The target was a winged helix-turn-helix transcriptional regulator from Bacillales.

Target sequence: MDKELVIELERIVREISVIVKRKGRDILNDFPITPPQFTALVWLQEEGDMTIGELSQKMYLACSTMTDLVDRMEKNDVVERVRDTRDRRVVRIHLLDKGVALIQDVMKARQAYLSEVMSHFSEDEIKEILKHLSLLHQEMNK

Starting nanobody (VHH), numbered sequentially along the chain: QVQLVESGGGLVQVGGSLRLSCVVSGSIASLNQIGWYRQAPGKRREMVADIFISGITIYAGSVKGRFTISRDNAKKTSYLQMNNVKPEDTGVYYCRLQLMLAYWGQGTQVTVSS

Backbone model:
């Protein structure tokens, strides 16, 4: 492995991560949702219904903080608490249609930004970027 | 919770065809990014094919033109159509679903005989 390539790749990945995070926060200013709330909604959409314990673990937040976030999201009708059918002492957080729609609107805004950034790339260049980023992402998730 | 079950593996003659299926069960919204990997004895697991939520596909160079990945979101199933198989295609084929977390199936053996 060429050390100069690794140095540059680390720098580029780190700088892209900062930019994407900043743009994501800027986009959310136009929506009635905070960054942690949006992250929780995405977890629920992708992984299904989860307990507060499971969400807090995935998001590296204290359970009390996660409870406060869920309370606010429930008041905004984007999620609801539902009892597990097999064990009624277990309460899971379920994503509601309003929450799904909110995720879609935020994702459209994020995708519009990325599309503008890549507006001068050819379709072949975009496909190559997608291929190589996907391979890196898969290796990082081993 | 989320489980992936591969099927369709087995013995196939060189130049033949085989279709693998991966059924995803559990509480998930979609098959965001689902793909197929394979591992031959003594070798590292390698990507074979991947399909994104958009329908864009990518393939390893060694299988491009011979294998086709597809999916049926209603059935929560991914397919790998393997045509014109070669001895080097022998291995255990794993289905992989990428959500926030990565999920793997247990694998299905494909053996190409001459």
């Amino acid at each position: 492995m060429d050390k100069e390539l690794v140095i540059e790749l680390e720098r580029i990945v780190r700088e892209i991560s900062v930019i994407v995070k900043r743009k994501g926060r800027d986009i959310l200013n136009d929506f009635p949702i905070t960054p942690p709330q949006f992250t929780a909604l995405v977890w629920l959409q992708e992984e299904g219904d989860m307990t507060i314990g499971e969400l807090s673990q995935k998001m590296y937040l204290a359970c009390s903080t996660m409870t406060d976030l869920v309370d606010r999201m429930e008041k905004n009708d984007v999620v609801e608490r539902v009892r597990d059918t097999r064990d009624r002492r277990v309460v899971r957080i379920h994503l509601l249609d309003k929450g799904v729609a909110l995720i879609q609107d935020v994702m459209k805004a994020r995708q519009a930004y990325l599309s503008e950034v890549m507006s001068h790339f050819s379709e072949d260049e975009i496909k190559e970027i997608l291929k190589h980023l996907s391979l890196l992402h898969q290796e990082m998730n081993k | 919770q989320v489980q992936l079950v591969e099927s369709g593996g087995g013995l196939v003659q060189v130049g033949g065809s085989l279709r693998l299926s991966c059924v995803v069960s559990g509480s998930i919204a979609s098959l965001n990014q689902i793909g197929w990997y394979r591992q031959a004895p003594g070798k590292r697991r390698e990507m074979v094919a991947d399909i994104f939520i958009s329908g864009i596909t990518i393939y390893a160079g060694s299988v491009k033109g011979r294998f086709t990945i597809s999916r049926d979101n209603a059935k929560k199933t991914s397919y790998l159509q393997m045509n014109n198989v070669k001895p080097e295609d022998t291995g255990v084929y794993y289905c992989r679903l990428q959500l926030m977390l990565a999920y793997w199936g247990q694998g299905t053996q494909v053996t190409v005989s001459s």

All structures and binding effects described here were predicted by computation, not measured.

The first variant was L101F, in the binder's CDR3. L101 lay against target W43, E47 and K58, and its backbone hydrogen-bonded to E47. With L101F in place, predicted binding was weaker than for the starting design, which remained the template (the best design so far, on which each variant was built). No reliable bound structure emerged. A rigid aromatic ring may have fitted this site less easily than leucine.

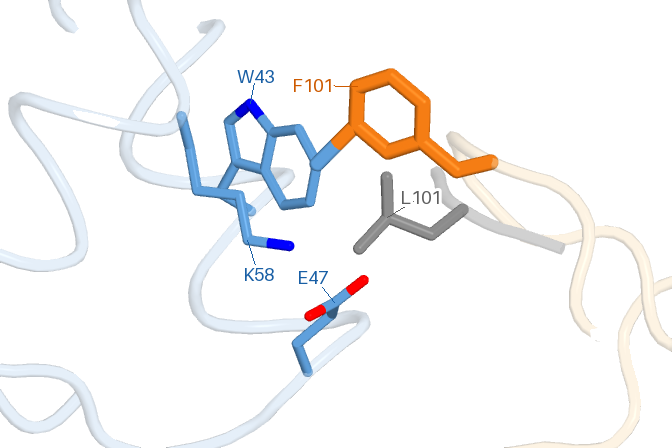
L101F, with the old side chain in gray, the new one in orange, and target W43, E47 and K58 in blue. Dashes in these pictures mark polar contacts in a single prediction; some don't hold up in repeat predictions, and the text doesn't count them.

L101E put a negative charge in place of the same leucine, beside target W43, E47 and K58. In this variant, predicted recognition of the target was better, and it became the template. E101 kept the packing against target W43 and K58 and the backbone bond to E47, and added a salt bridge to K58. Elsewhere, binder M47 met target L135, and the binder's M100 backbone bonded to target E46. Pairing with the positive lysine was the likely source of the gain.

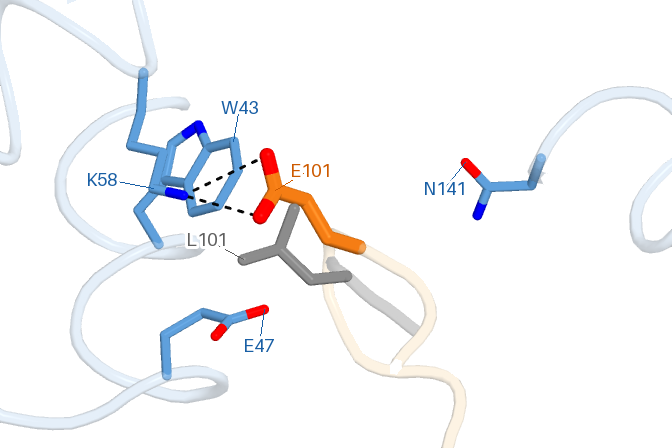
L101E with target W43, E47, K58 and N141.

D50T+L99F+Y103P changed CDR2 and CDR3 together. D50 had hydrogen-bonded to target Q138, while L99 and Y103 both rested on target E47, the tyrosine also hydrogen-bonding to it. My read of the prediction was a probable large loss in affinity, and the template was kept. The variant could not be placed with confidence. Proline lacks the tyrosine hydroxyl and restricts the backbone, which may have mattered, but the replacements were not separated here.

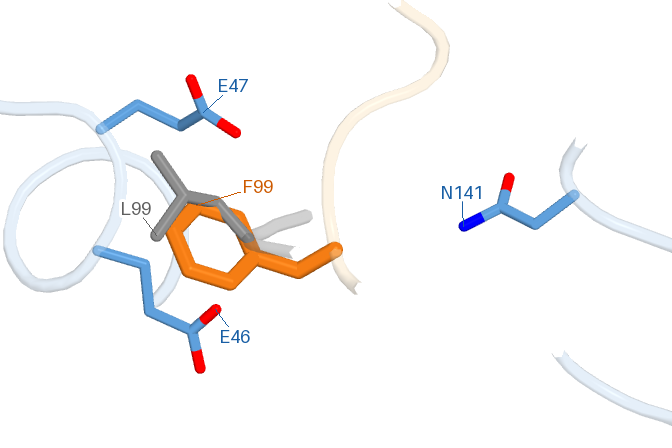
L99F, with the variant laid onto the template's pose, beside target E46, E47 and N141.

Y103D replaced only the CDR3 tyrosine that packed against target E47 and hydrogen-bonded to it. The computed binding call was much weakened relative to the template, so it was dropped. The bound geometry was uncertain. Aspartate presumably gave up the ring's packing while bringing a negative charge near the target glutamate.

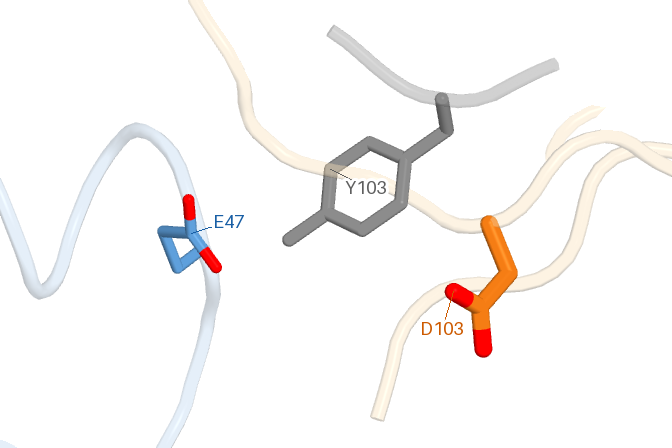
Y103D next to target E47.

Y103L exchanged that tyrosine, with its ring and hydroxyl on target E47, for an aliphatic side chain. With Y103L in place, modelled binding was far weaker than for the template, and it was set aside. No dependable pose was found. Since leucine is uncharged, repulsion alone could not account for the sensitivity of this position; the tyrosine's shape, its hydrogen bond or both seemed to matter.

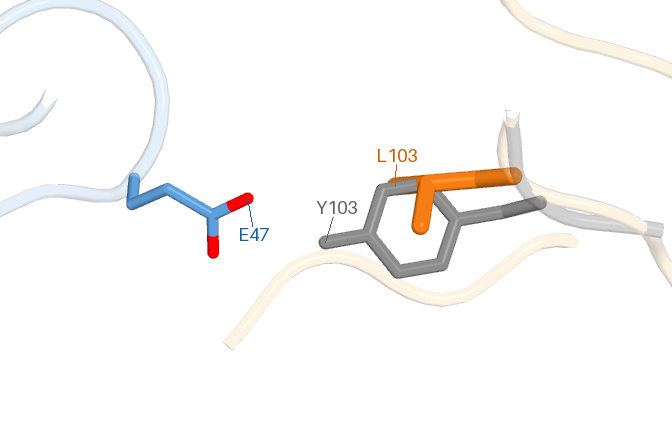
Y103L next to target E47.

E101Q swapped acid for amide at the CDR3 residue that touched target W43, formed a salt bridge with K58 and bonded through its backbone to E47. In the E101Q variant, predicted recognition was poorer, and E101 stayed. The model was too uncertain to show new contacts. Glutamine is nearly the same size as glutamate, so the result supported the idea that the charge itself was useful.

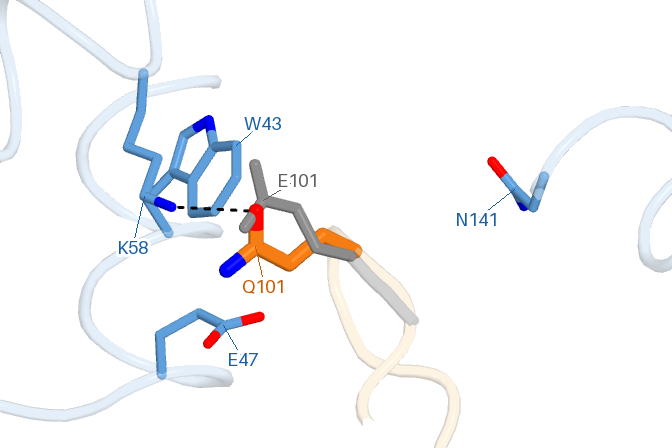
E101Q with target W43, E47, K58 and N141.

D50L+R96Y+L99H came next. In the template, D50 of CDR2 hydrogen-bonded to target Q138, R96 of CDR3 lay against that same glutamine, and L99 touched target E47. I read the prediction as a probable steep fall in affinity, and none of these replacements was retained. There was no trustworthy complex to inspect. Disturbing the polar surroundings of target Q138 and putting a ring at binder position 99 were both plausible causes.

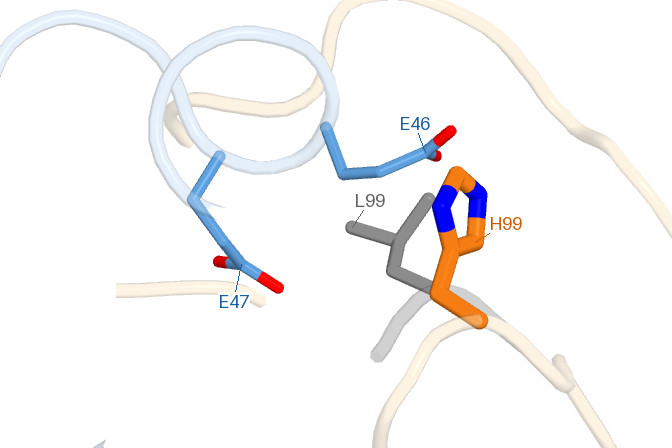
L99H beside target E46 and E47.

I28N altered a CDR1 isoleucine that only grazed target E46 and E47. Binding was computed to be greatly weakened relative to the template, which kept I28. The variant had no well-defined placement, and such light contacts did not explain so large a loss. The isoleucine may have helped hold CDR1 in shape.

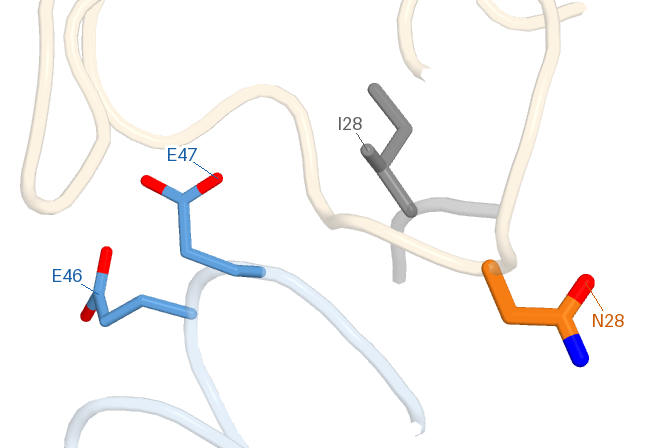
I28N beside target E46 and E47.

E101Y placed an aromatic residue where the CDR3 glutamate met target W43 and E47 and paired with K58. With E101Y in place, binding was predicted to be far weaker than for the template, and the variant was discarded. Its contacts could not be assigned reliably. Loss of the charge together with added bulk was a likely reason, consistent with both the glutamine and phenylalanine results.

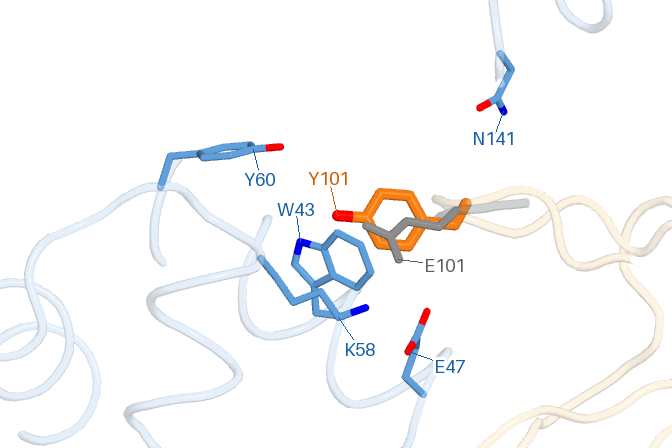
E101Y with target W43, E47, K58, Y60 and N141.

Y103E put glutamate in place of the CDR3 tyrosine that leaned on and hydrogen-bonded to target E47. In this variant, modelled recognition was much poorer, so Y103 remained. No convincing binding mode appeared. Like aspartate and leucine, glutamate probably could not reproduce the tyrosine's contacts, and its charge was ill suited to an acidic neighbour.

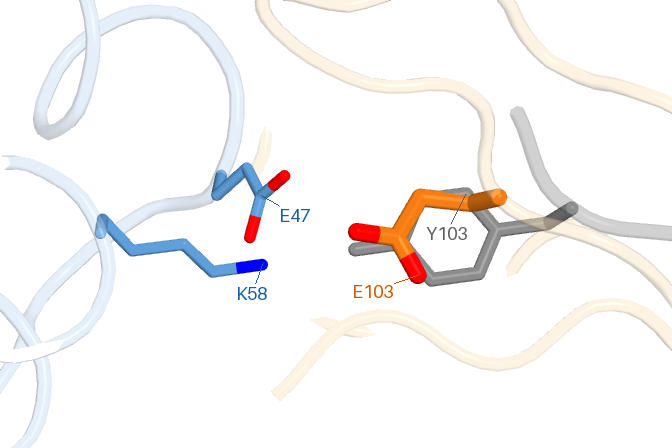
Y103E with target E47 and K58.

L99F was then made alone, enlarging the CDR3 leucine that rested on target E47. My read of the computed result was that affinity probably fell sharply, and the template stood. The pose was unresolved, but a large nonpolar ring seemed a poor match for this acidic patch. This replacement could have been enough to cause the loss seen with D50T+L99F+Y103P, although that did not clear the other two.

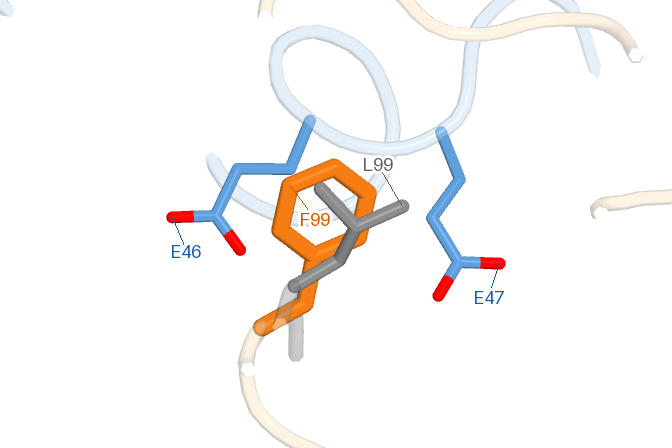
L99F beside target E46 and E47.

L99Q gave the same position, still a leucine against target E47, a flexible polar side chain. The predicted binding call was improved, and this variant became the template, now carrying L99Q+L101E. Q99 hydrogen-bonded to the backbone of target E46. Binder S27 gained a bond to the target's E47 backbone, and the binder's M100 backbone gained one to target N141. Meanwhile, binder F52 left target S134, and binder Q98 lost its bond to target N141. An amide able to donate a hydrogen bond probably suited this helix end better than a hydrocarbon did.

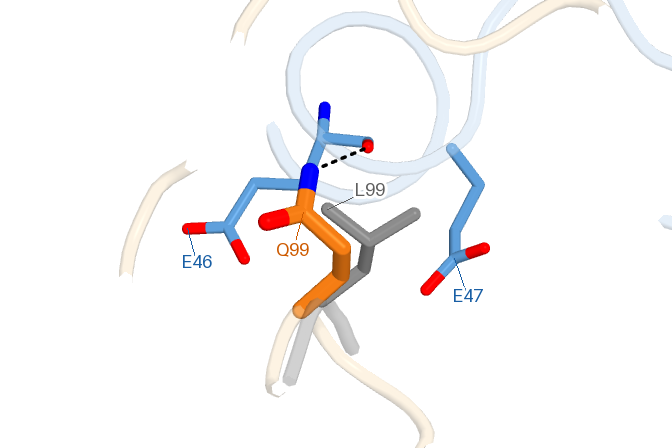
L99Q beside target E46 and E47.

Q98L replaced the neighbouring CDR3 glutamine, which lay against target H137. With Q98L in place, predicted binding was about the same as for the template, so it was not adopted. L98 spread across target S134, H137 and Q138. Binder M47 reached target K131, binder R96 bonded to target Q138, and the binder's M100 backbone bonded to target H137. However, the hydrogen bonds from binder D50, Q99 and M100 to target Q138, E46 and E47, respectively, disappeared. The gains and losses appeared to cancel.

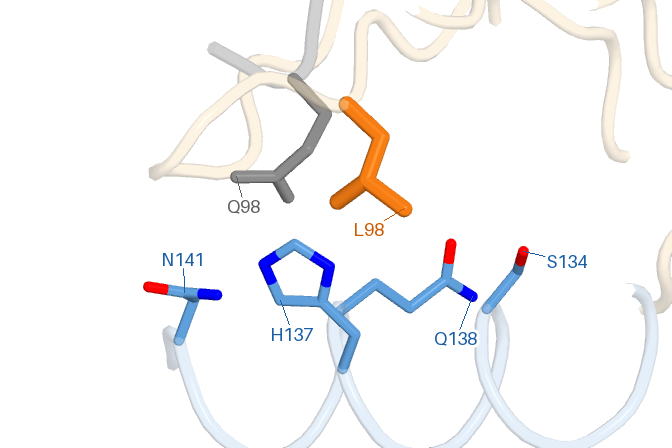
Q98L with target S134, H137, Q138 and N141.

Q98N shortened that glutamine beside target H137 while keeping its amide. In the Q98N variant, computed recognition was far poorer, and the template was unchanged. N98 hydrogen-bonded to target H137, but binder Q99 lost its bond to the target's E46 backbone, and binder M100 lost both its packing and its backbone bond with target E47. The shorter side chain may have shifted CDR3 off the acidic patch without the compensating packing that leucine offered.

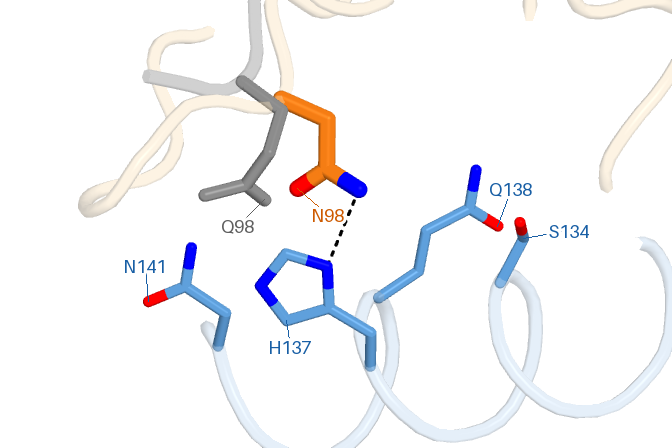
Q98N with target S134, H137, Q138 and N141.

A29S+I53G+Q98L changed all three CDRs. Neither A29 in CDR1 nor I53 in CDR2 had a persistent target contact, while Q98 touched target H137. I read this prediction as a probable gain in affinity, and the variant became the template. S29 and G53 made no lasting contacts either. L98 again covered target S134, H137 and Q138, and binder Y37 and M47 met target L135 and K131, respectively. Target Q138 gained a hydrogen bond from binder R96 and lost the one from binder D50. This time the binder's Q99 and M100 kept their bonds to the acidic patch. Because Q98L alone had been neutral, one or both of the other replacements probably helped indirectly, perhaps through loop shape.

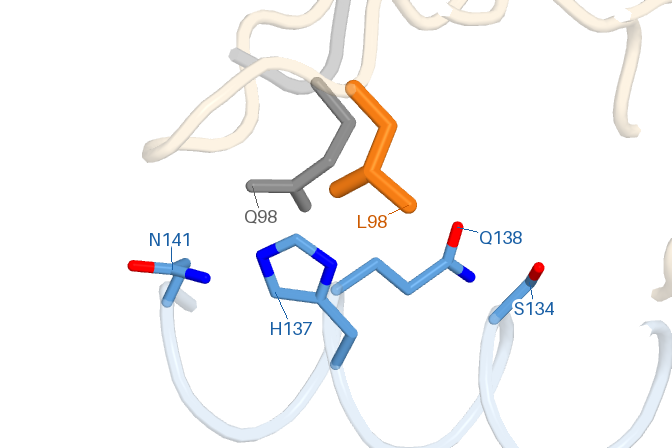
Q98L from A29S+I53G+Q98L, with target S134, H137, Q138 and N141.

S27G removed the side chain of a CDR1 serine that brushed target E47 and G48. Modelled binding was weakened relative to the template, and S27 was kept. G27 made the same faint contacts, and binder S29 gained a hydrogen bond to the backbone of target Q45. However, binder Q99 lost its bond to the target's E46 backbone, and binder M100 lost its packing and backbone bond with target E47. Glycine's flexibility may have loosened the support that CDR1 gave CDR3.

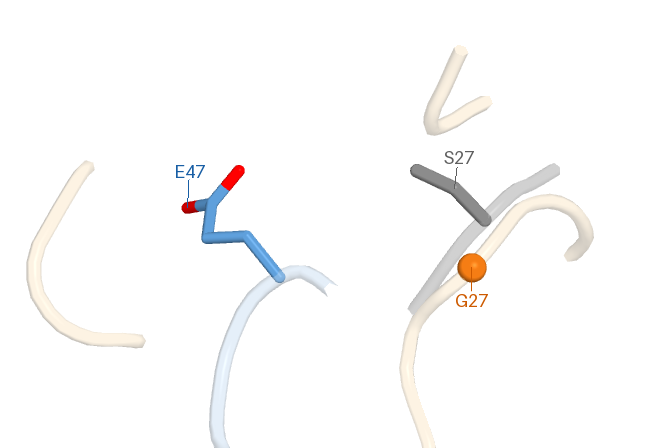
S27G next to target E47.

S29A+S54A+Q99L restored two starting residues and changed a CDR2 serine. Neither serine touched the target consistently, whereas Q99 bonded to the backbone of target E46 and, through its own backbone, to target H137. With these replacements in place, expected binding was far weaker than for the template, and they were dropped. L99 lay on target E47 and kept the bond to H137, but not the one to E46. A29 skimmed target Q45, E46 and G48, A54 had no stable contact, and binder S27 bonded to target G48, backbone to backbone. Binder M47, I58 and M100 lost packing with target K131, L130 and E46, respectively. The earlier L99Q result made Q99L a likely contributor, though its share was not isolated.

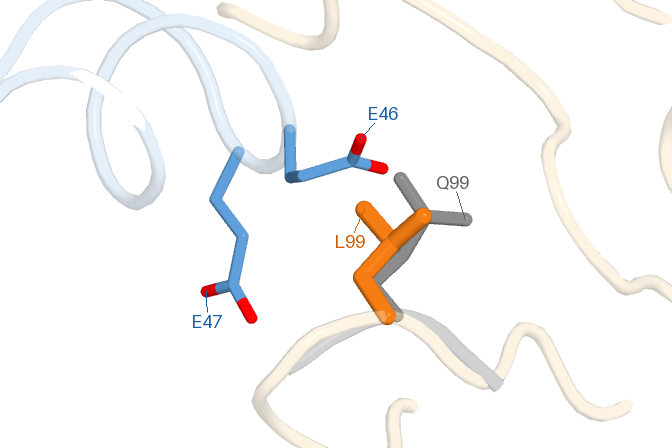
Q99L beside target E46 and E47.

L98Q+E101F+A102E lay entirely within CDR3. L98 had covered target S134, H137 and Q138; E101 had met target W43 and E47 and paired with K58; and A102 had sat against target Q138. In this variant, predicted recognition was much poorer, and the template was retained. No credible pose was obtained. Removing the salt bridge probably hurt, as other replacements of E101 suggested, but reduced packing at position 98 or a larger, charged residue at 102 could also have contributed.

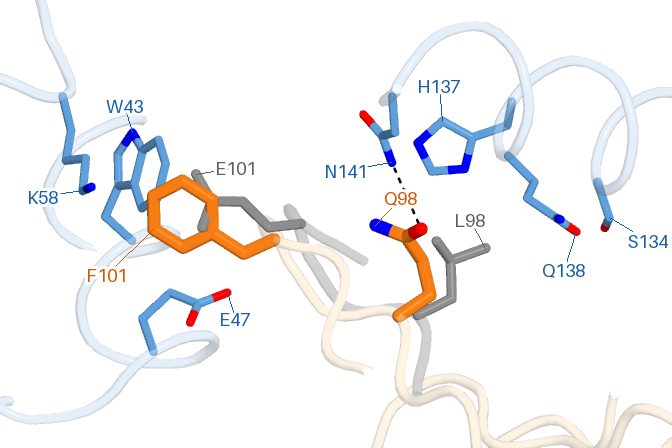
E101F and L98Q with target W43, E47, K58, S134, H137, Q138 and N141.

The best design overall carried A29S+I53G+Q98L+L99Q+L101E. It was predicted to bind far better than the starting nanobody, with moderate confidence in the modelled interface.

Final sequence: QVQLVESGGGLVQVGGSLRLSCVVSGSISSLNQIGWYRQAPGKRREMVADIFGSGITIYAGSVKGRFTISRDNAKKTSYLQMNNVKPEDTGVYYCRLLQMEAYWGQGTQVTVSS

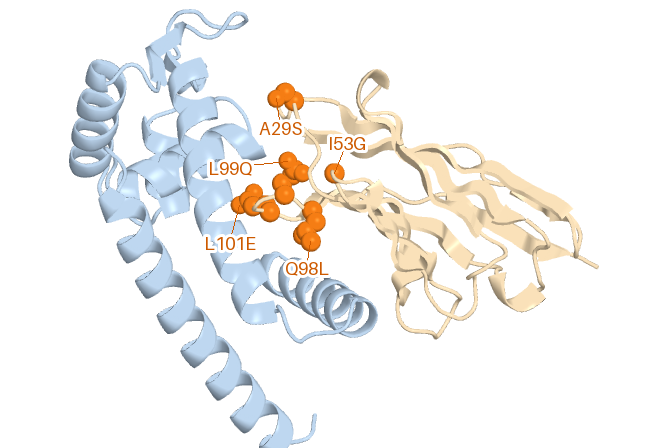
The whole final complex, with the target in pale blue, the binder in pale orange, and side chains that differ from the start as orange spheres.

The predictions favored a binder whose CDR3 bridged two regions of the target: the acidic E46 and E47 with nearby W43 and K58, and the helix running from L130 to N141. Facing the first, they favored glutamate at binder position 101 to pair with the lysine, glutamine at 99 to bond to the target backbone, and tyrosine at 103 for both packing and hydrogen bonding. Binder M100, never varied, linked both regions through its backbone. Along the helix, leucine at binder position 98 gave broader packing, although the gain came only together with A29S+I53G. Binder Y37 and R96 hydrogen-bonded to target Q138, while the binder's hydrophobic M47, F52 and I58 covered target L130 and K131.

The predictions disfavored aromatic rings at binder positions 99 and 101, loss of the charge at 101, acidic or aliphatic substitutes for Y103, and asparagine at 98. They also favored keeping the binder's S27 and I28, since replacing either lowered predicted binding despite their light contact with the target.